Biochemist: The target, a DUF3303 domain-containing protein from the Bacteroidota/Chlorobiota group, has just one histidine. How does the nanobody meet it and its neighbours?

The target is: MTYMIIERYYRYKVKKLYQRLEVRGRQLPEGVTYINSWVDEGMSTCYQVMESESHEQLKAWMSQWKEFCEFEVIPVISSEEAKKRALQG

The starting nanobody is: EVQLVESGGGLVQPGGSLRLSCAASGFTFSDYYMSWVRQAPGKGLEWIGVISPRGNTYYNPSLKSLVTISRDNSKNTLYLQMNSLRAEDTATYYCARSWWFDFGNPLDTLDIWGQGTTVTVSS

Here is the predicted structure of the unmutated complex.
């Protein structure tokens, strides 16, 4: 399943977050895939798309990073899938 | 010991208002998402809404106009204001915490629950 992850950085920990990311990578567990992400120009919020086989695996990944940001998760579908659902129902 | 204790429940007439409180202890309250959830007799759990560590609130759309969630981090207390109560609002009301939040599956994020406080709306 595909998720939009909204990561709201703790301002004073942004540098440490990117230092850890540079050294360790994302540390993705099996079953969790990074798709892409964008950060607002003010460096406060990251909008990240992930795929995960389960909520449990996604939660396990986020728990490794929870000291750096708040996490809000939205299950999402593609625009193509949204079109199919809208036209069929 | 991590604890959440709800209070403020009781009997109220239809059309009335009630404010529930949830006292938190044993953790850094200001770091957590806090939710209210209710369960009517014989029914499943219904997520009411959530307040983020920063104070942003999000509500179940079906209840949005009837409820207000707030928090006082200096008192480690979560509040639920309910207005224009109806018989169908009779339920046990729980507060619960989470360190993250999933808008698609609000209940699945909750790790610690209170014991609940019962609200009865009866004419």
């Amino acid at each position: 399943m595909t998720y939009m992850i909204i990561e709201r950085y703790y301002r004073y920990k942004v540098k440490k977050l990117y230092q850890r990311l540079e050294v360790r990578g994302r540390q993705l567990p099996e079953g969790v895939t990074y798709i892409n992400s964008w950060v607002d120009e003010g460096m406060s919020t990251c909008y990240q798309v992930m795929e995960s086989e389960s909520h449990e695996q996604l939660k396990a990944w986020m728990s490794q990073w929870k000291e750096f940001c708040e996490f809000e998760v939205i299950p999402v579908i593609s625009s193509e899938e949204a079109k199919k659902r809208a036209l069929q129902g | 010991e991590v604890q959440l204790v709800e209070s403020g429940g009781g009997l109220v007439q239809p059309g009335g208002s009630l404010r529930l409180s949830c006292a938190a202890s044993g953790f850094t309250f200001s770091d957590y998402y806090m939710s209210w959830v209710r369960q009517a007799p014989g029914k499943g759990l219904e997520w009411i809404g959530v307040i983020s560590p920063r104070g942003n609130t999000y509500y179940n759309p079906s209840l949005k106009s009837l409820v207000t969630i707030s928090r006082d981090n200096s008192k480690n207390t979560l509040y639920l204001q309910m207005n224009s109560l109806r018989a169908e609002d009779t339920a046990t009301y729980y507060c619960a915490r989470s360190w993250w939040f999933d808008f698609g599956n609000p209940l699945d994020t909750l790790d610690i629950w209170g014991q609940g406080t019962t609200v009865t709306v009866s004419s």

Structural biologist: All structures and binding effects here are computed, and none is measured. Numbering runs sequentially along each chain, without an antibody scheme. That histidine, His55, hydrogen-bonds to Asp102 in the binder's CDR3 loop. Binder Trp99 and Trp100 lie against the target's helix, while binder Phe101 and Phe103 pair backbones with its strand at Phe71 and Val73. Binder Tyr33 and Arg54 face the target's acidic patch, Glu70 and Glu72.

Biochemist: If the starting binder acquires tyrosine 33 to valine and aspartate 102 to serine, which way does binding move?

Structural biologist: Downward, the predictions suggest. No reliable pose emerges, and either swap could be responsible: Tyr33 hydrogen-bonds to target Glu72, as Asp102 does to target His55.

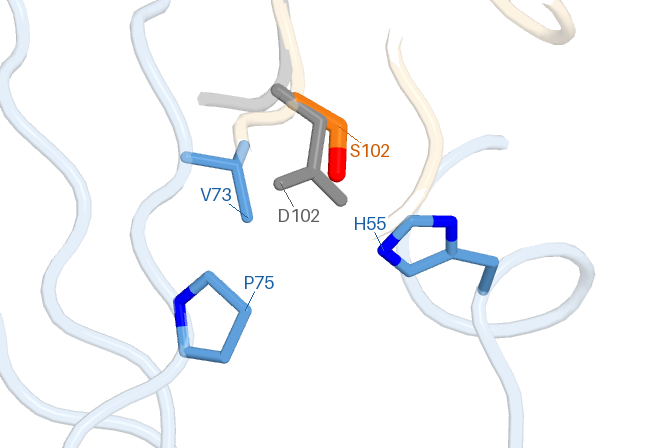
Aspartate 102 to serine, old side chain gray and new orange, with target His55, Val73 and Pro75 in blue. In every panel, a dashed line is a polar contact in that particular model; the discussion ignores those that don't recur across predictions.

Biochemist: Is aspartate 102 to valine, with glycine 104 to valine, likely to harm binding?

Structural biologist: Yes, it is predicted to be harmful. Valine cannot make aspartate's hydrogen bond, and it may crowd the loop where Gly104 grazes target Val73 and Pro75. With the pose uncertain, both explanations are inferences.

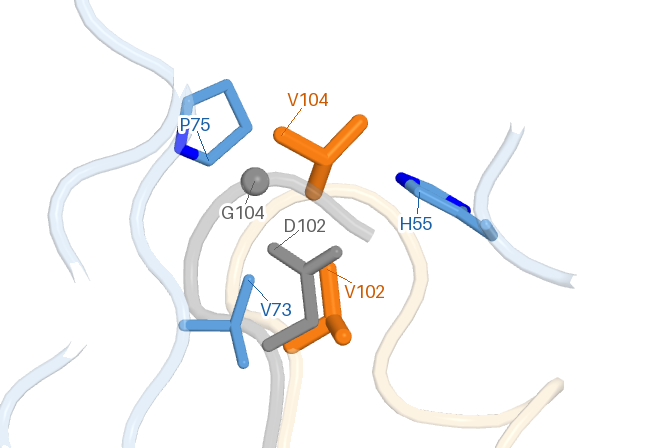
Aspartate 102 and glycine 104 to valines, with target His55, Val73 and Pro75.

Biochemist: Would tyrosine 33 to lysine disrupt binding?

Structural biologist: Yes, predicted binding suffers, and the binder has no settled placement. A positive charge looks suited to target Glu70 and Glu72, but apparently cannot replace a ring resting against both.

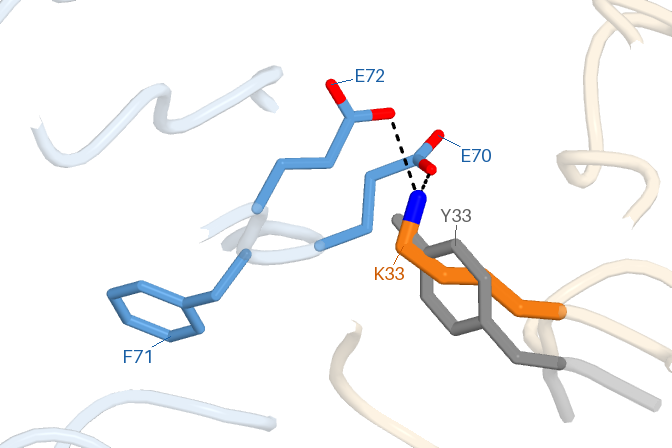
Tyrosine 33 to lysine, with target Glu70, Phe71 and Glu72.

Biochemist: Is tryptophan 99 to leucine, with aspartate 108 to leucine, predicted to strengthen binding?

Structural biologist: No, modelled binding is weaker. Trp99 spans target Lys59, Met62, Ser63 and Lys66, whereas Asp108 only brushes target His55. The lost ring is the likelier cause, though no dependable structure shows this.

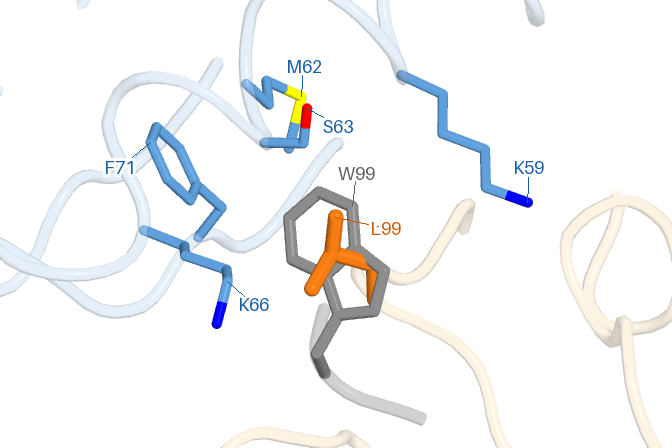
Tryptophan 99 to leucine, with target Lys59, Met62, Ser63 and Lys66.

Biochemist: Is arginine 54 to glycine a gain or a loss?

Structural biologist: A predicted loss, with an unresolved pose. Arg54 forms a salt bridge with target Glu70 and a hydrogen bond to the backbone of target Tyr9. Removing the side chain presumably costs that grip.

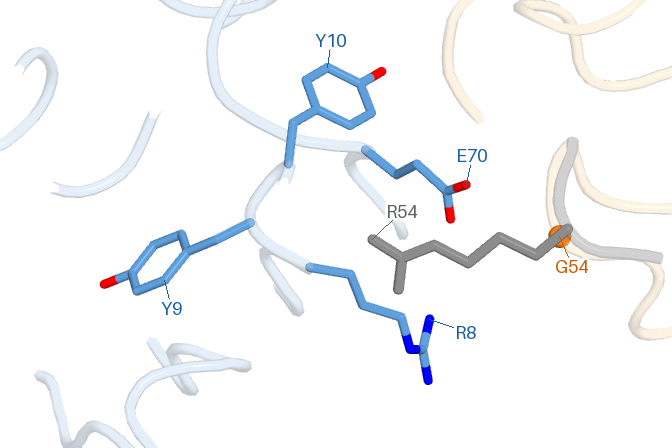
Arginine 54 to glycine, with target Tyr9 and Glu70.

Biochemist: With tryptophan 99 to alanine and phenylalanine 101 to tryptophan, where does binding go?

Structural biologist: Downward, as modelled. Alanine cannot cover the helix as tryptophan does, and a larger ring at 101 might disturb the backbone pairing. The complex is too uncertain to tell.

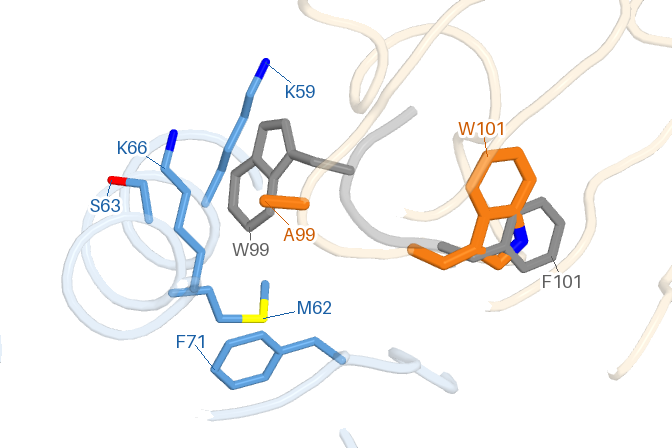
Tryptophan 99 to alanine and phenylalanine 101 to tryptophan, with target Met62, Lys66 and Phe71.

Biochemist: Is tryptophan 99 to asparagine, with aspartate 108 to glutamine, likely to hurt?

Structural biologist: Yes, weaker binding is expected, so the start remains the running best. There is no trustworthy pose, but small, polar asparagine seems a poor partner for target Met62 and the nearby lysines' hydrocarbon stems.

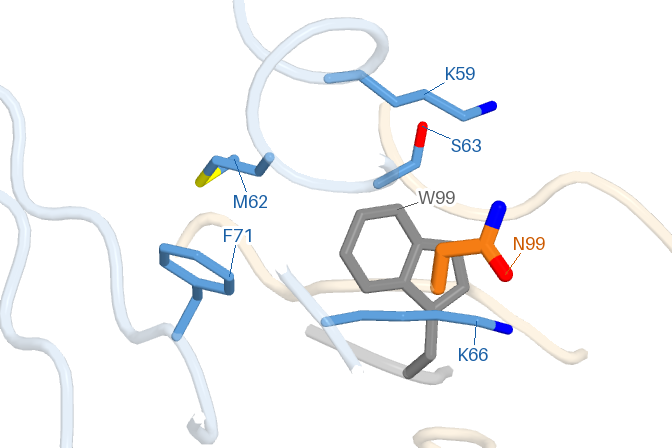
Tryptophan 99 to asparagine, with target Lys59, Met62 and Lys66.

Biochemist: Would asparagine 56 to arginine disrupt binding?

Structural biologist: No, it greatly enhances predicted binding and becomes the running best. Asn56 has no steady partner, while arginine reaches from CDR2 to form salt bridges with target Glu70 and Glu72. These apparently outweigh any repulsion from lying against target Arg8. Binder Tyr58 also gains a hydrogen bond to Glu72.

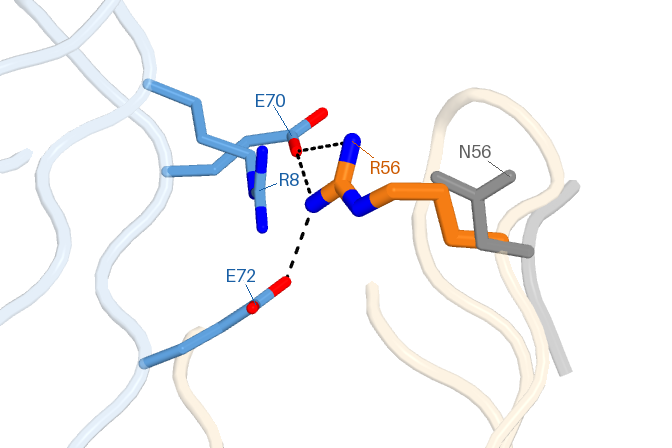
Asparagine 56 to arginine, with target Arg8, Glu70 and Glu72.

Biochemist: Does a variant adding aspartate 102 to tyrosine and phenylalanine 103 to methionine bind more strongly?

Structural biologist: Yes, it is predicted to, and both swaps carry forward. Tyr102 gives up the hydrogen bond to target His55 but covers more of the target, adding Tyr3 and Pro75 to His55 and Val73. Met103 keeps phenylalanine's contacts with target Val73 and Ile74. The broader packing may explain the gain, although this trial does not isolate it.

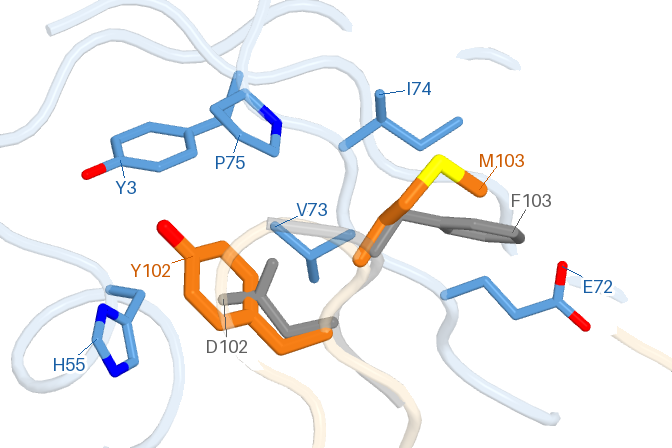
Aspartate 102 to tyrosine and phenylalanine 103 to methionine, with target Tyr3, His55, Ile74 and Pro75.

Biochemist: Is tryptophan 100 to phenylalanine a gain or a loss, in your view?

Structural biologist: A predicted wash, so Trp100 stays. The smaller ring keeps target Lys59, Met62 and Val73 and exchanges His55 for Phe71, which seems sufficient even though binder Tyr33 lets go of target Glu72.

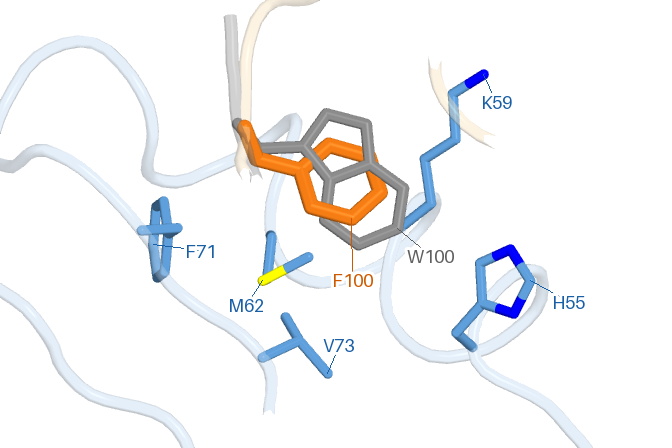
Tryptophan 100 to phenylalanine, with target His55, Met62 and Phe71.

Biochemist: If the running best acquires serine 52 to glycine and arginine 54 to phenylalanine, where does binding move?

Structural biologist: Probably nowhere; the prediction stays flat and neither is kept. Position 52 hardly reaches the target either way. Phe54 loses arginine's salt bridge and hydrogen bonds but lies against target Arg8, Tyr10 and Glu70, so packing may compensate.

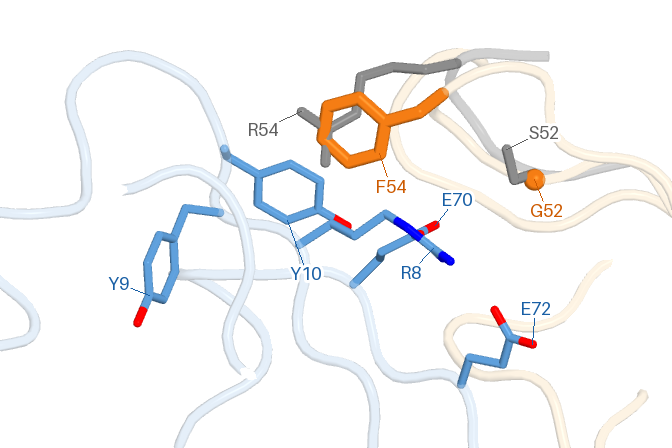
Serine 52 to glycine and arginine 54 to phenylalanine, with target Arg8, Tyr10 and Glu70.

Biochemist: Is methionine 103 to phenylalanine, with threonine 109 to aspartate, likely to be harmful?

Structural biologist: No, it is predicted to be beneficial, and both join the running best. The restored Phe103 makes the same contacts as methionine. Thr109 has no lasting contact, whereas Asp109 hydrogen-bonds to target His55 and forms a salt bridge with target Lys59. That plausibly helps despite target Glu56 nearby, but the gain belongs to the pair.

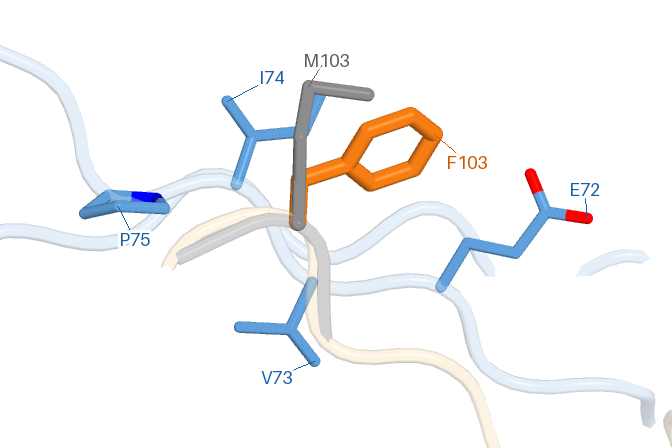
Methionine 103 to phenylalanine, with target Val73 and Ile74.

Biochemist: Would tyrosine 33 to phenylalanine, with tyrosine 102 to glutamate, disrupt binding?

Structural biologist: Yes, modelled binding is severely disrupted. Phe33 still packs but, lacking the hydroxyl, loses hydrogen bonds to target Glu72 and the Phe71 backbone. Glu102 bonds to target His55 but leaves Tyr3. Binder Arg56 also loses both salt bridges, so the damage seems to spread beyond the swapped positions.

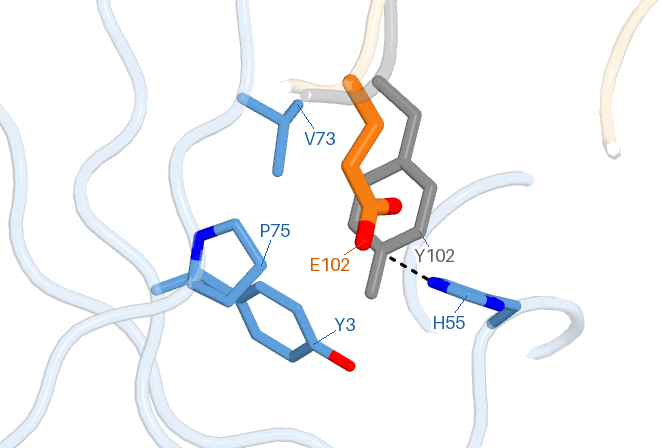
Tyrosine 102 to glutamate, with target Tyr3, His55 and Pro75.

Biochemist: Is tyrosine 33 to serine, with tyrosine 102 to phenylalanine, predicted to strengthen binding?

Structural biologist: No, computed binding is far weaker, with no convincing pose. Phenylalanine preserves the ring at 102, so I suspect serine's short reach toward the target's glutamates, though the swaps cannot be separated.

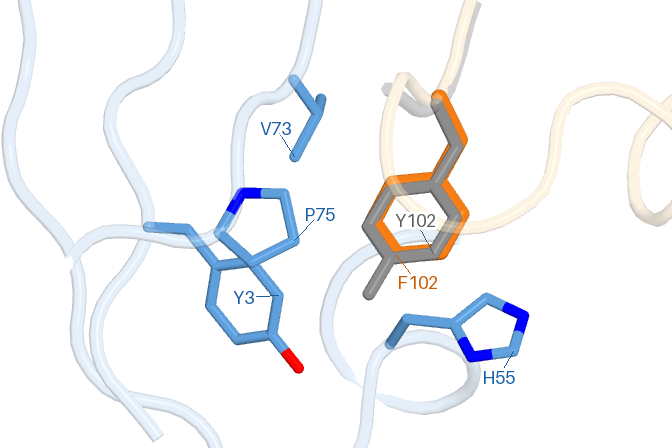
Tyrosine 102 to phenylalanine, with target Tyr3, His55 and Pro75.

Biochemist: Is tryptophan 99 to phenylalanine a gain or a loss?

Structural biologist: A loss, by prediction. Phe99 retains target Met62, Ser63 and Lys66 and adds Phe71, but no longer reaches Lys59. Tryptophan's larger surface seems to matter more here than at 100.

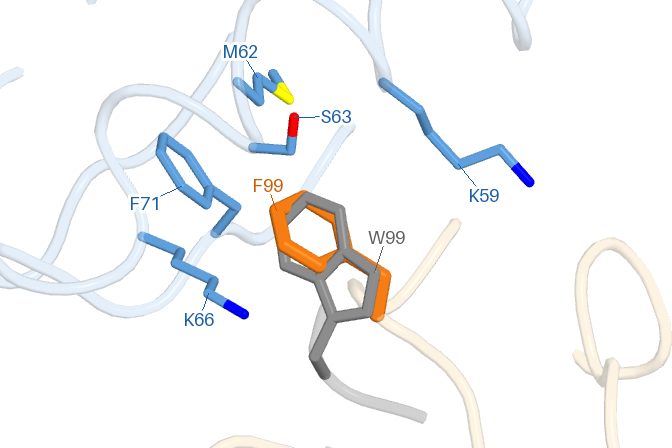
Tryptophan 99 to phenylalanine, with target Lys59, Met62 and Phe71.

Biochemist: Which way would tyrosine 102 to asparagine move binding?

Structural biologist: Downward, in the model. Asparagine merely skims target His55, Val73 and Pro75 and misses Tyr3. As a single swap, it supports the idea that the ring's packing is valuable.

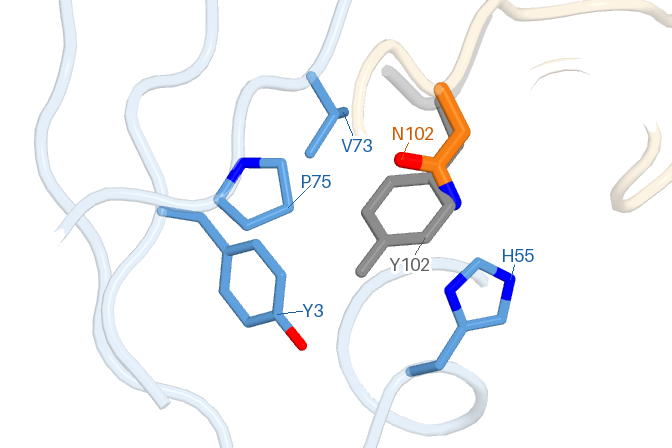
Tyrosine 102 to asparagine, with target Tyr3, His55, Val73 and Pro75.

Biochemist: Is tyrosine 102 to threonine, with aspartate 108 to leucine, likely to do harm?

Structural biologist: Yes, the predicted harm is large. Thr102 loses target Tyr3 and Pro75, while Leu108 touches target His55 as aspartate does. Binder Trp99 and Trp100 also shed helix contacts, suggesting that the loop sits less snugly.

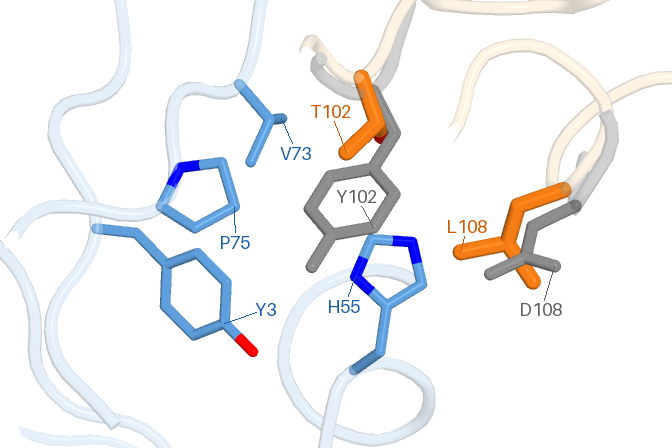
Tyrosine 102 to threonine and aspartate 108 to leucine, with target Tyr3, His55 and Pro75.

Biochemist: Would arginine 56 to tyrosine, with aspartate 109 to serine, disrupt binding?

Structural biologist: Yes, expected binding falls. Neither new side chain holds a steady contact. The salt bridges they replace, to target Glu70, Glu72 and Lys59, vanish together, so each swap's share is unknown.

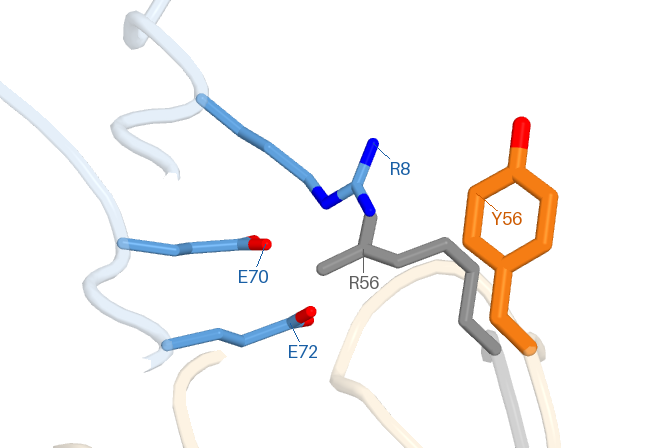
Arginine 56 to tyrosine, with target Arg8, Glu70 and Glu72.

Biochemist: Is the aspartate 108 to glutamine variant predicted to bind more strongly?

Structural biologist: No, it is modelled as comparable, and Asp108 stays. Either residue rests against target His55, so the charge here appears dispensable.

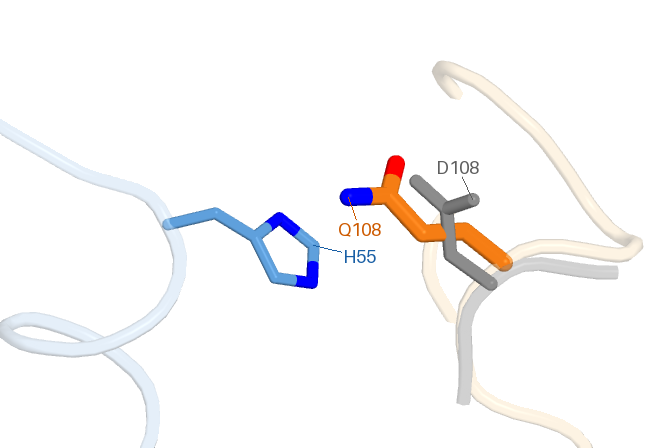
Aspartate 108 to glutamine, with target His55.

Biochemist: Which design is best overall?

Structural biologist: The one carrying asparagine 56 to arginine, aspartate 102 to tyrosine and threonine 109 to aspartate. It is predicted to bind far better than the start, with a confidently modelled interface.

Its sequence is: EVQLVESGGGLVQPGGSLRLSCAASGFTFSDYYMSWVRQAPGKGLEWIGVISPRGRTYYNPSLKSLVTISRDNSKNTLYLQMNSLRAEDTATYYCARSWWFYFGNPLDDLDIWGQGTTVTVSS

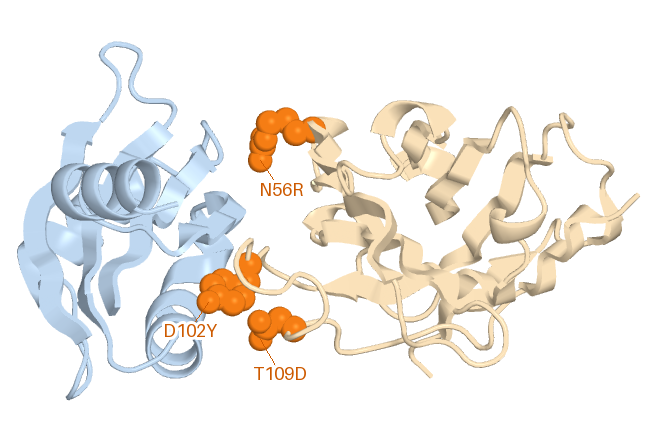
The whole final complex, target pale blue and binder pale orange, with side chains that differ from the start as orange spheres.

Biochemist: What does this target want from a binder?

Structural biologist: The predictions favor an aromatic CDR3 whose positions 101 and 103 pair backbones with the target's strand. They prefer tryptophan at 99 against the helix, either tryptophan or phenylalanine at 100, and tyrosine at 102 across target Tyr3, His55, Val73 and Pro75.

Around that core, they favor Tyr33 and Arg56 facing target Glu70 and Glu72, and probably aspartate at 109 beside target His55 and Lys59. Binder position 54 seems to need a substantial side chain, arginine or perhaps phenylalanine, while 108 tolerates glutamine. They argue against shrinking 99, replacing Tyr33, putting glycine at 54, or trading the ring at 102 for a small polar side chain.